The target was a Brassicaceae protein containing a replication protein A OB domain. Its site consisted mainly of β-strands and adjoining loops, with aromatic side chains set among charged and polar ones, and the binder was a nanobody (VHH).

Target sequence: MKTSEQIPNLSHFNLSHFPDILSQSNVDDVFIDILGEIVGMGEITERKYAGHSTKLLDIQLRDLSETIIECTLWENHAEDVQSYVKNNKTGPVILLGSLMRTKKFNGKISVQNSRFSTKLFLNEEDIDEISEFKKG

Starting nanobody sequence: QVKLEESGGGLVQAGRSLRLSCAASEHINGGAFIGWFRQAPGKERESVAVINDFYGITSYADSVKGRFTISRDNAKKTLYLQMNSLKPEDTAVYYCAAIGGMGGEFDSWGQGTQVTVSS

Structure prediction before any mutation:
């Protein structure tokens, strides 16, 4: 008697290793997923040109390989991350960012959120990748 | 390194038009402010027309609205400023700039091109 095999649900995160992100030579508006500990956070800055204003926050993320990347967060993502870090000062803050973008400017590679598609998860206990990161 | 080079400036009579070009050595999109700025003698540099690449929003200084149009051609890595109905008050050195999202630390500026509008 044959039993049917259960096909496991596929992960919807395709995480990029930070060393691989930093070694890329091109930036083609490709979306990536990232996972890291917030190890640095600046202040929200506001850039205003011709009557329009935009908020930005720079953070530093470290993955399990101990590689650090720069990450720029815009508007609501900047505010959400700053608020979370300020309100949660116990222990590490693990960030998973889905559908992030790479950017290269003046020879430096960094990541930022996408305009419409990024979701950020901060210490979200229901996400296995975050729970596993905290064990490592 | 990103290099920016402006061209198309010159001497022009009031009421006429000029088109400025800014050639970039590499792509300058990806969440930066990209635009045209100007500085008249004895004045501070001011923004003229700016694309916020992250939002896809274009903004103009009040003094140029309806007369100037910013555009770009990503395939040619070139930024343009179409300047119509020029006034003597538009006389300035015009700069293109790509301003990163990190408080100006990664800013890149061109050398500038002179625009002189005579009556």

Numbering is sequential along each chain, not by an antibody scheme, and residues belong to the binder unless attributed to the target. In the starting model, Phe33, Phe37, Ser47, Val50 and Ile99 surrounded target Tyr49, Phe54 lay against target Trp74, and Ala98 and Phe106 met target Phe105. All structures and outcomes were computed, with a predicted interface score standing in for laboratory measurement. Each mutant was built from and compared with the best design so far, termed the reference.

## Mutant 1: Gly30→Ser

Gly30 in CDR1, which only grazed target Lys103, was replaced by serine. The mutant was superior by the score and became the reference. Ser30 lightly touched target Asp29, while Gln1 gained packing and Ser108 a hydrogen bond with target Asn106. The benefit may have come partly from a small adjustment of the whole interface.

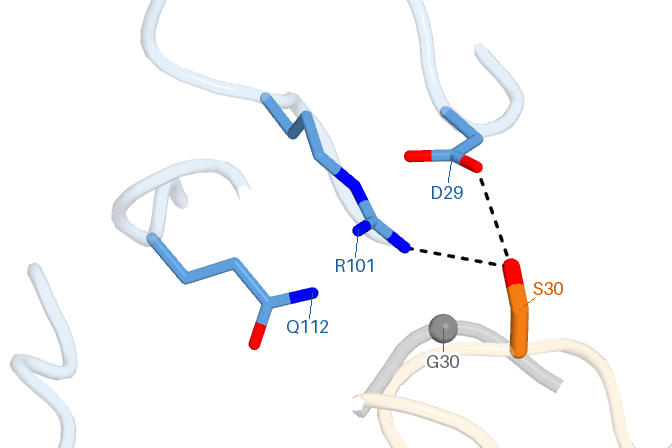
Gly30→Ser, with the old residue in gray, the new side chain in orange and target Asp29, Arg101 and Gln112 in blue. These views use one predicted model apiece and draw its polar contacts as dashes; the text goes by what most predictions agree on, which may be fewer bonds.

## Mutant 2: Asn29→Ser and Tyr55→Phe

Asn29 in CDR1, marginally in contact with target Asp28 and Lys104, became serine. Tyr55 in CDR2, which rested against target Trp74, Glu75 and Arg115, became phenylalanine. The pair proved inferior by the score and was dropped. Ser29 hydrogen-bonded to target Asp28, and Phe55 retained the tyrosine's packing and its backbone hydrogen bond to target Arg115. Gln1 lost its packing against target Asn106, but the local contacts did not explain the decline.

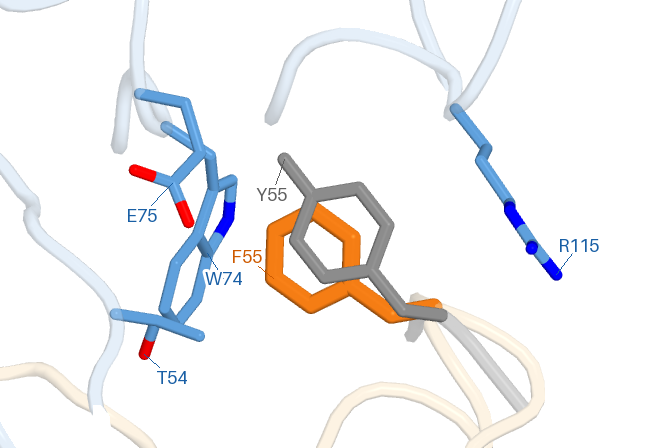
Tyr55→Phe beside target Thr54, Trp74, Glu75 and Arg115.

## Mutant 3: Tyr55→Phe

The same mutation was made alone, removing only the hydroxyl from the ring beside target Trp74, Glu75 and Arg115. By the score, this mutant was far inferior, and it could not be placed reliably on the target. Tyr55 had hydrogen-bonded to target Glu75 in the starting model, suggesting a role for the hydroxyl, although that bond was not seen in the reference.

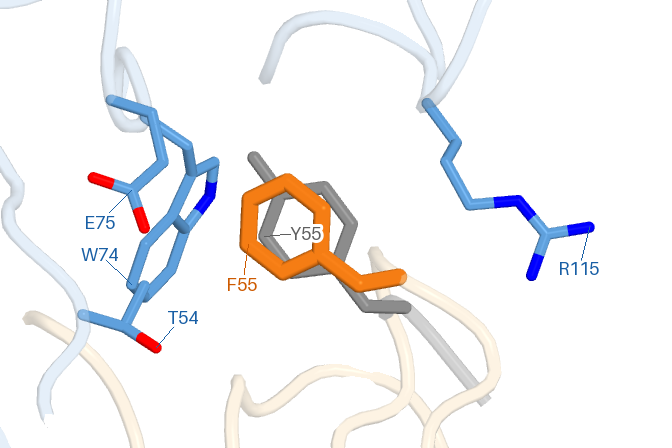
The single mutation Tyr55→Phe, with target Thr54, Trp74, Glu75 and Arg115.

## Mutant 4: Val50→Ala and Gly100→Thr

Alanine replaced Val50 in CDR2, which abutted target Tyr49, and threonine replaced Gly100 in CDR3, whose backbone hydrogen-bonded to target Lys103. The result was markedly inferior by the score, with no dependable binding geometry. Alanine may have loosened the enclosure of the target tyrosine, or the branched threonine may have distorted CDR3; the two effects were not separated.

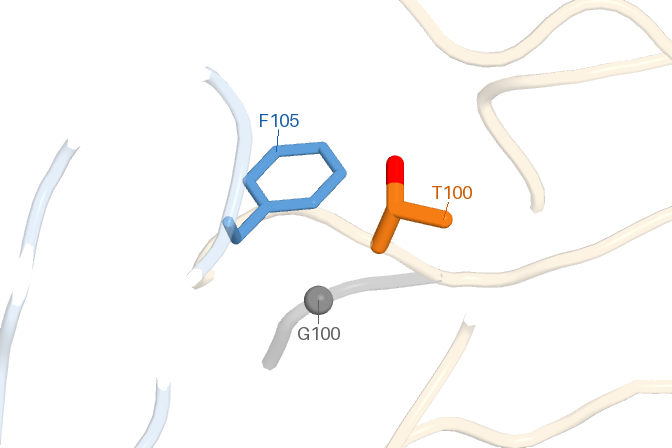
Gly100→Thr near target Phe105.

## Mutant 5: Asn29→Ser and Gly103→Ala

Asn29, at the fringe of target Asp28 and Lys104, again became serine. Alanine replaced Gly103 in CDR3, which bonded through its backbone to target Asp58. This combination was superior by the score, and both mutations were carried forward.

Ser29 hydrogen-bonded to target Asp28 and the backbone of target Lys104, and Ala103 preserved the glycine's bond. Glu105 gained a salt bridge to target Lys103 and packing against target Phe105, while Phe106 lost its packing against target Phe105 and Lys108. The serine's bonds plausibly helped, as mutant 2 had fared less badly than mutant 3, but neither mutation was tested alone on this reference.

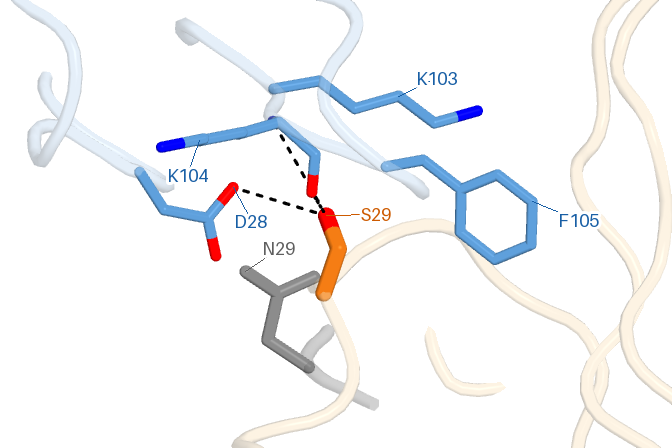
Asn29→Ser with target Asp28, Lys103, Lys104 and Phe105.

## Mutant 6: Ser29→Asp and Asn52→Gln

Ser29, bonded to target Asp28 and Lys104, was changed to aspartate, and Asn52 in CDR2, hydrogen-bonded to target Thr54, was lengthened to glutamine. The score rated the mutant far inferior. Both positions lost their hydrogen bonds and made only glancing contacts. Repulsion from target Asp28 and the extra reach of glutamine were both possible causes.

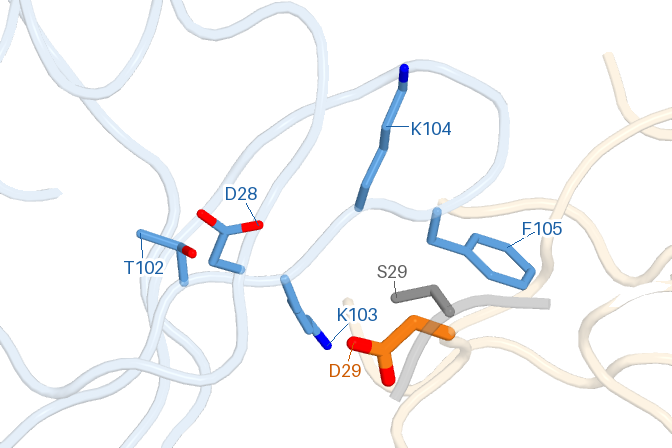
Ser29→Asp beside target Asp28, Thr102, Lys103 and Lys104.

## Mutant 7: Gly31→Trp

Tryptophan was introduced at Gly31 in CDR1, which lightly touched target Trp74, Lys103 and Gln112. The mutant was greatly inferior by the score. Trp31 settled against target Phe105, and Val2 and Glu26 gained contacts nearby, but Ser29 lost its bond to target Lys104 and Ser47 its packing against target Tyr49. The bulky ring probably shifted the binder at the expense of existing interactions.

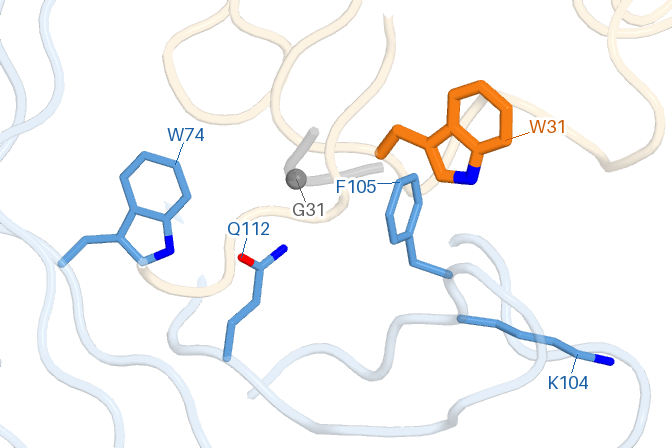
Gly31→Trp among target Trp74, Lys104, Phe105 and Gln112.

## Mutant 8: Gly100→Leu and Asp107→Tyr

In CDR3, leucine replaced Gly100, whose backbone now bonded to target Arg47, and tyrosine replaced Asp107, which skimmed target Asn106. Far inferior by the score, the mutant yielded no trustworthy complex. Together with mutant 4, this suggested little room for a side chain at position 100, although a second mutation was present each time.

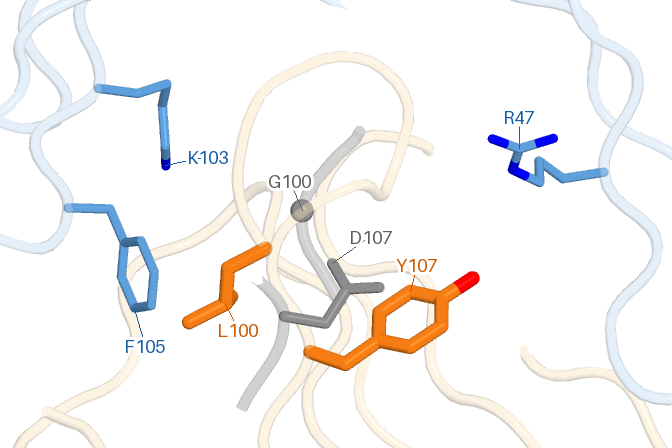
Gly100→Leu and Asp107→Tyr with target Arg47, Lys103 and Phe105.

## Mutant 9: Gly31→Arg and Gly101→Glu

Gly31, loosely adjoining target Trp74, Lys103 and Gln112, became arginine. Gly101 in CDR3, in faint contact with target Arg47, Leu56, Asp58 and Lys103, became glutamate. The double mutant was inferior by a wide margin on the score, and its placement was uncertain. Either long, charged side chain could have crowded the region around target Lys103.

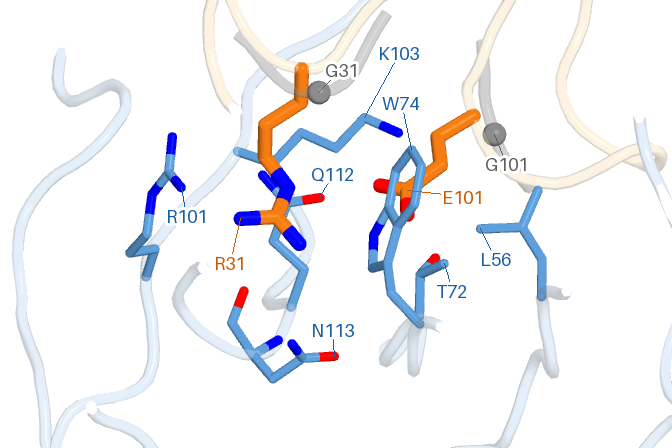
Gly31→Arg and Gly101→Glu laid onto the earlier design's pose, with target Leu56, Trp74, Lys103 and Gln112.

## Mutant 10: Phe33→Asp

Phe33 in CDR1, nestled among target Arg47, Tyr49, Leu56 and Trp74, was exchanged for aspartate. This mutant was far inferior by the score and had no well-defined orientation on the target. A short carboxylate presumably could not reproduce the ring's packing and would be costly to bury in this largely nonpolar patch.

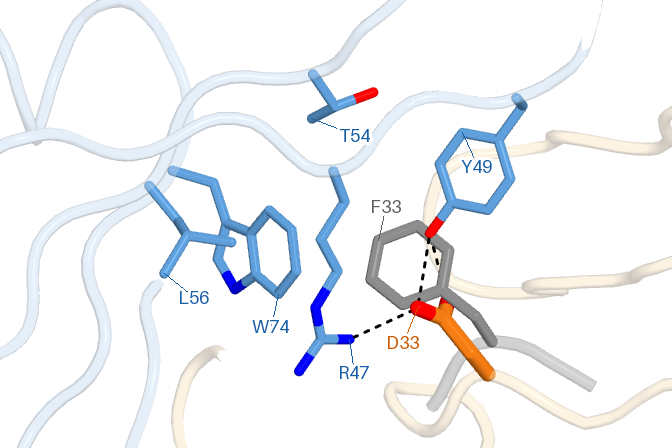
Phe33→Asp facing target Arg47, Tyr49, Leu56 and Trp74.

## Mutant 11: Ser29→Leu and Ser59→Gly

Leucine replaced Ser29, the partner of target Asp28 and Lys104, and glycine replaced Ser59 in CDR2, which brushed target Tyr49, Ala50 and His52. By the score, the pair was markedly inferior. Leu29 found no consistent contact, and Gly59 scarcely reached target Ala50. Val2, Asn52 and Met102 lost interactions with target Asn106, Thr54 and Glu70, respectively. Removing the Ser29 hydroxyl may have started this loosening, though Gly59 could have contributed.

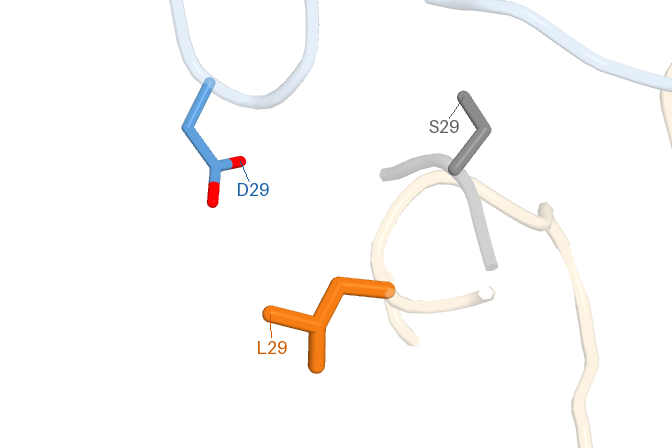
Ser29→Leu near target Asp29, with the old binder laid onto the new pose.

## Mutant 12: Ser30→Asp

Ser30, whose backbone now hydrogen-bonded to target Asp28, was changed to aspartate. The mutant was about equivalent by the score, and serine was retained. Asp30 sat close to the like-charged target Asp29. The contacts did not explain why this was tolerated.

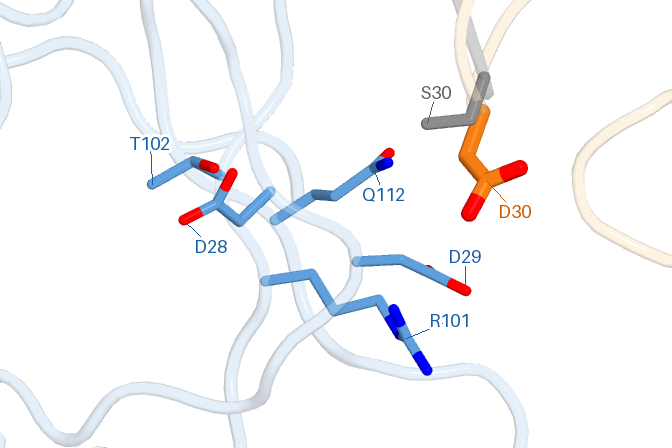
Ser30→Asp with target Asp28, Asp29 and Arg101.

## Mutant 13: Gly56→Asp

Aspartate was introduced at Gly56 in CDR2, which grazed target Arg115. Superior by the score, this mutant became the reference. Asp56 still made only marginal contact with that arginine, while Met102 gained packing against target Cys71 and Ser110. Longer-range charge attraction may have helped, but no salt bridge was seen.

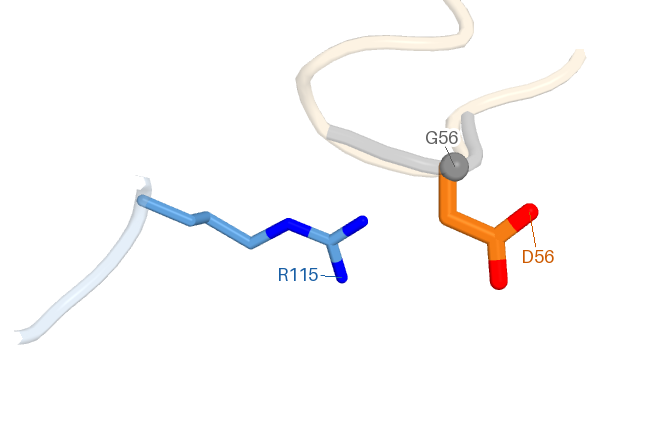
Gly56→Asp near target Arg115.

## Mutant 14: Phe33→Arg

Phe33, still lying against target Arg47, Tyr49, Leu56 and Trp74, became arginine. The outcome was greatly inferior by the score, and no reliable complex emerged. Repulsion from target Arg47 was possible, but since both charges fared poorly here, loss of the nonpolar ring was the simpler explanation.

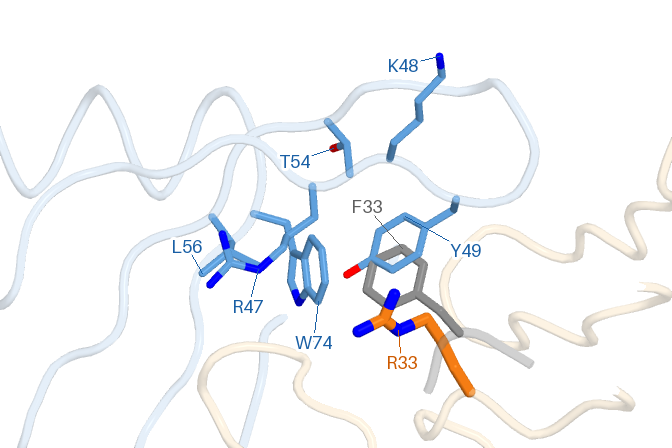
Phe33→Arg among target Arg47, Tyr49, Leu56 and Trp74.

## Mutant 15: Phe54→Asp

Aspartate replaced Phe54 in CDR2, which contacted target Trp74, Gln112, Asn113 and Arg115 and made a backbone hydrogen bond to the last. The mutant was far inferior by the score, with its binding mode unresolved. Any attraction to the target arginine apparently could not compensate for the lost aromatic packing.

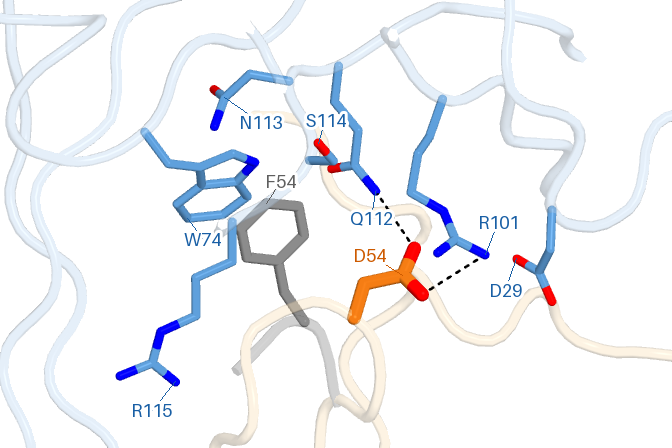
Phe54→Asp with target Trp74, Gln112, Asn113 and Arg115.

## Mutant 16: Gly101→Lys

Gly101, by then hydrogen-bonded through its backbone to target Arg47, became lysine. This mutant was inferior by the score and was not kept. Lys101 preserved that bond, extended along target Leu56, Thr72, Trp74 and Lys103, and hydrogen-bonded to target Gln112. However, its charge lay near that of target Lys103, Ser29 lost interactions with target Asp28 and Phe105, and Met102 lost packing against target Cys71. Repulsion and crowding probably outweighed the added contacts.

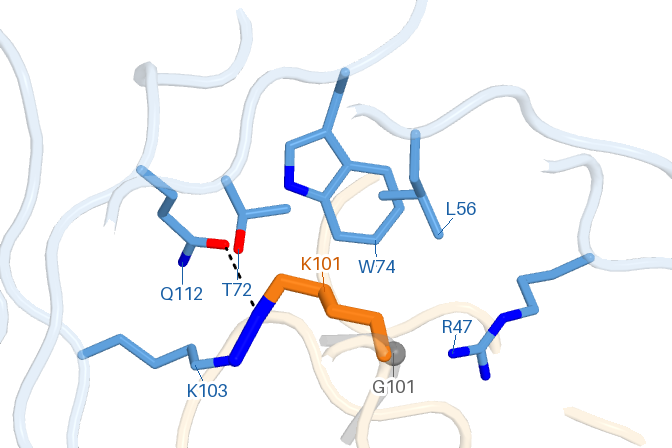
Gly101→Lys beside target Arg47, Leu56, Trp74, Lys103 and Gln112.

## Final design

The best design was mutant 13, which carried Asn29→Ser, Gly30→Ser, Gly56→Asp and Gly103→Ala. It was far superior to the starting nanobody by the score, and its interface was predicted with confidence.

Final nanobody sequence: QVKLEESGGGLVQAGRSLRLSCAASEHISSGAFIGWFRQAPGKERESVAVINDFYDITSYADSVKGRFTISRDNAKKTLYLQMNSLKPEDTAVYYCAAIGGMAGEFDSWGQGTQVTVSS

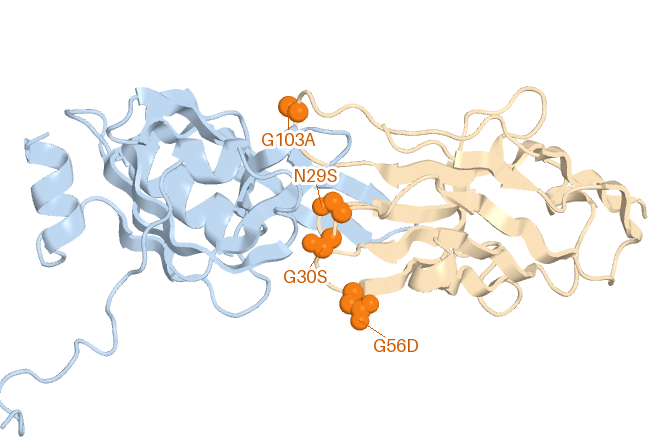
The final complex, with the target in pale blue, the binder in pale orange and the side chains that differ from the start as orange spheres.

## What the predictions favored

The predictions favored an aromatic core: Phe33 against target Tyr49, Leu56 and Trp74, with Phe54 and Tyr55 against target Trp74 and Arg115. Single mutations supported all three, including a preference for tyrosine over phenylalanine at position 55. In the final model, Phe37, Ser47, Val50 and Ile99 also enclosed target Tyr49, Met102 lay across the target strands, and Glu105 paired with target Lys103, although none of these was tested individually.

Around this core, the favored side chains were small: a hydrogen-bonding serine at position 29, serine or aspartate at 30, and aspartate at 56 near target Arg115. Alanine at 103 was compatible, but its own contribution was unknown. Glycine remained the safest choice at 31, 100 and 101, where the backbone itself bonded to target Lys103 or Arg47, though the evidence at 100 came only from double mutants. The predictions argued against replacing the core rings with charged groups, giving up the Ser29 hydrogen bonds, or adding bulk at these glycines, even when the larger residue made new contacts.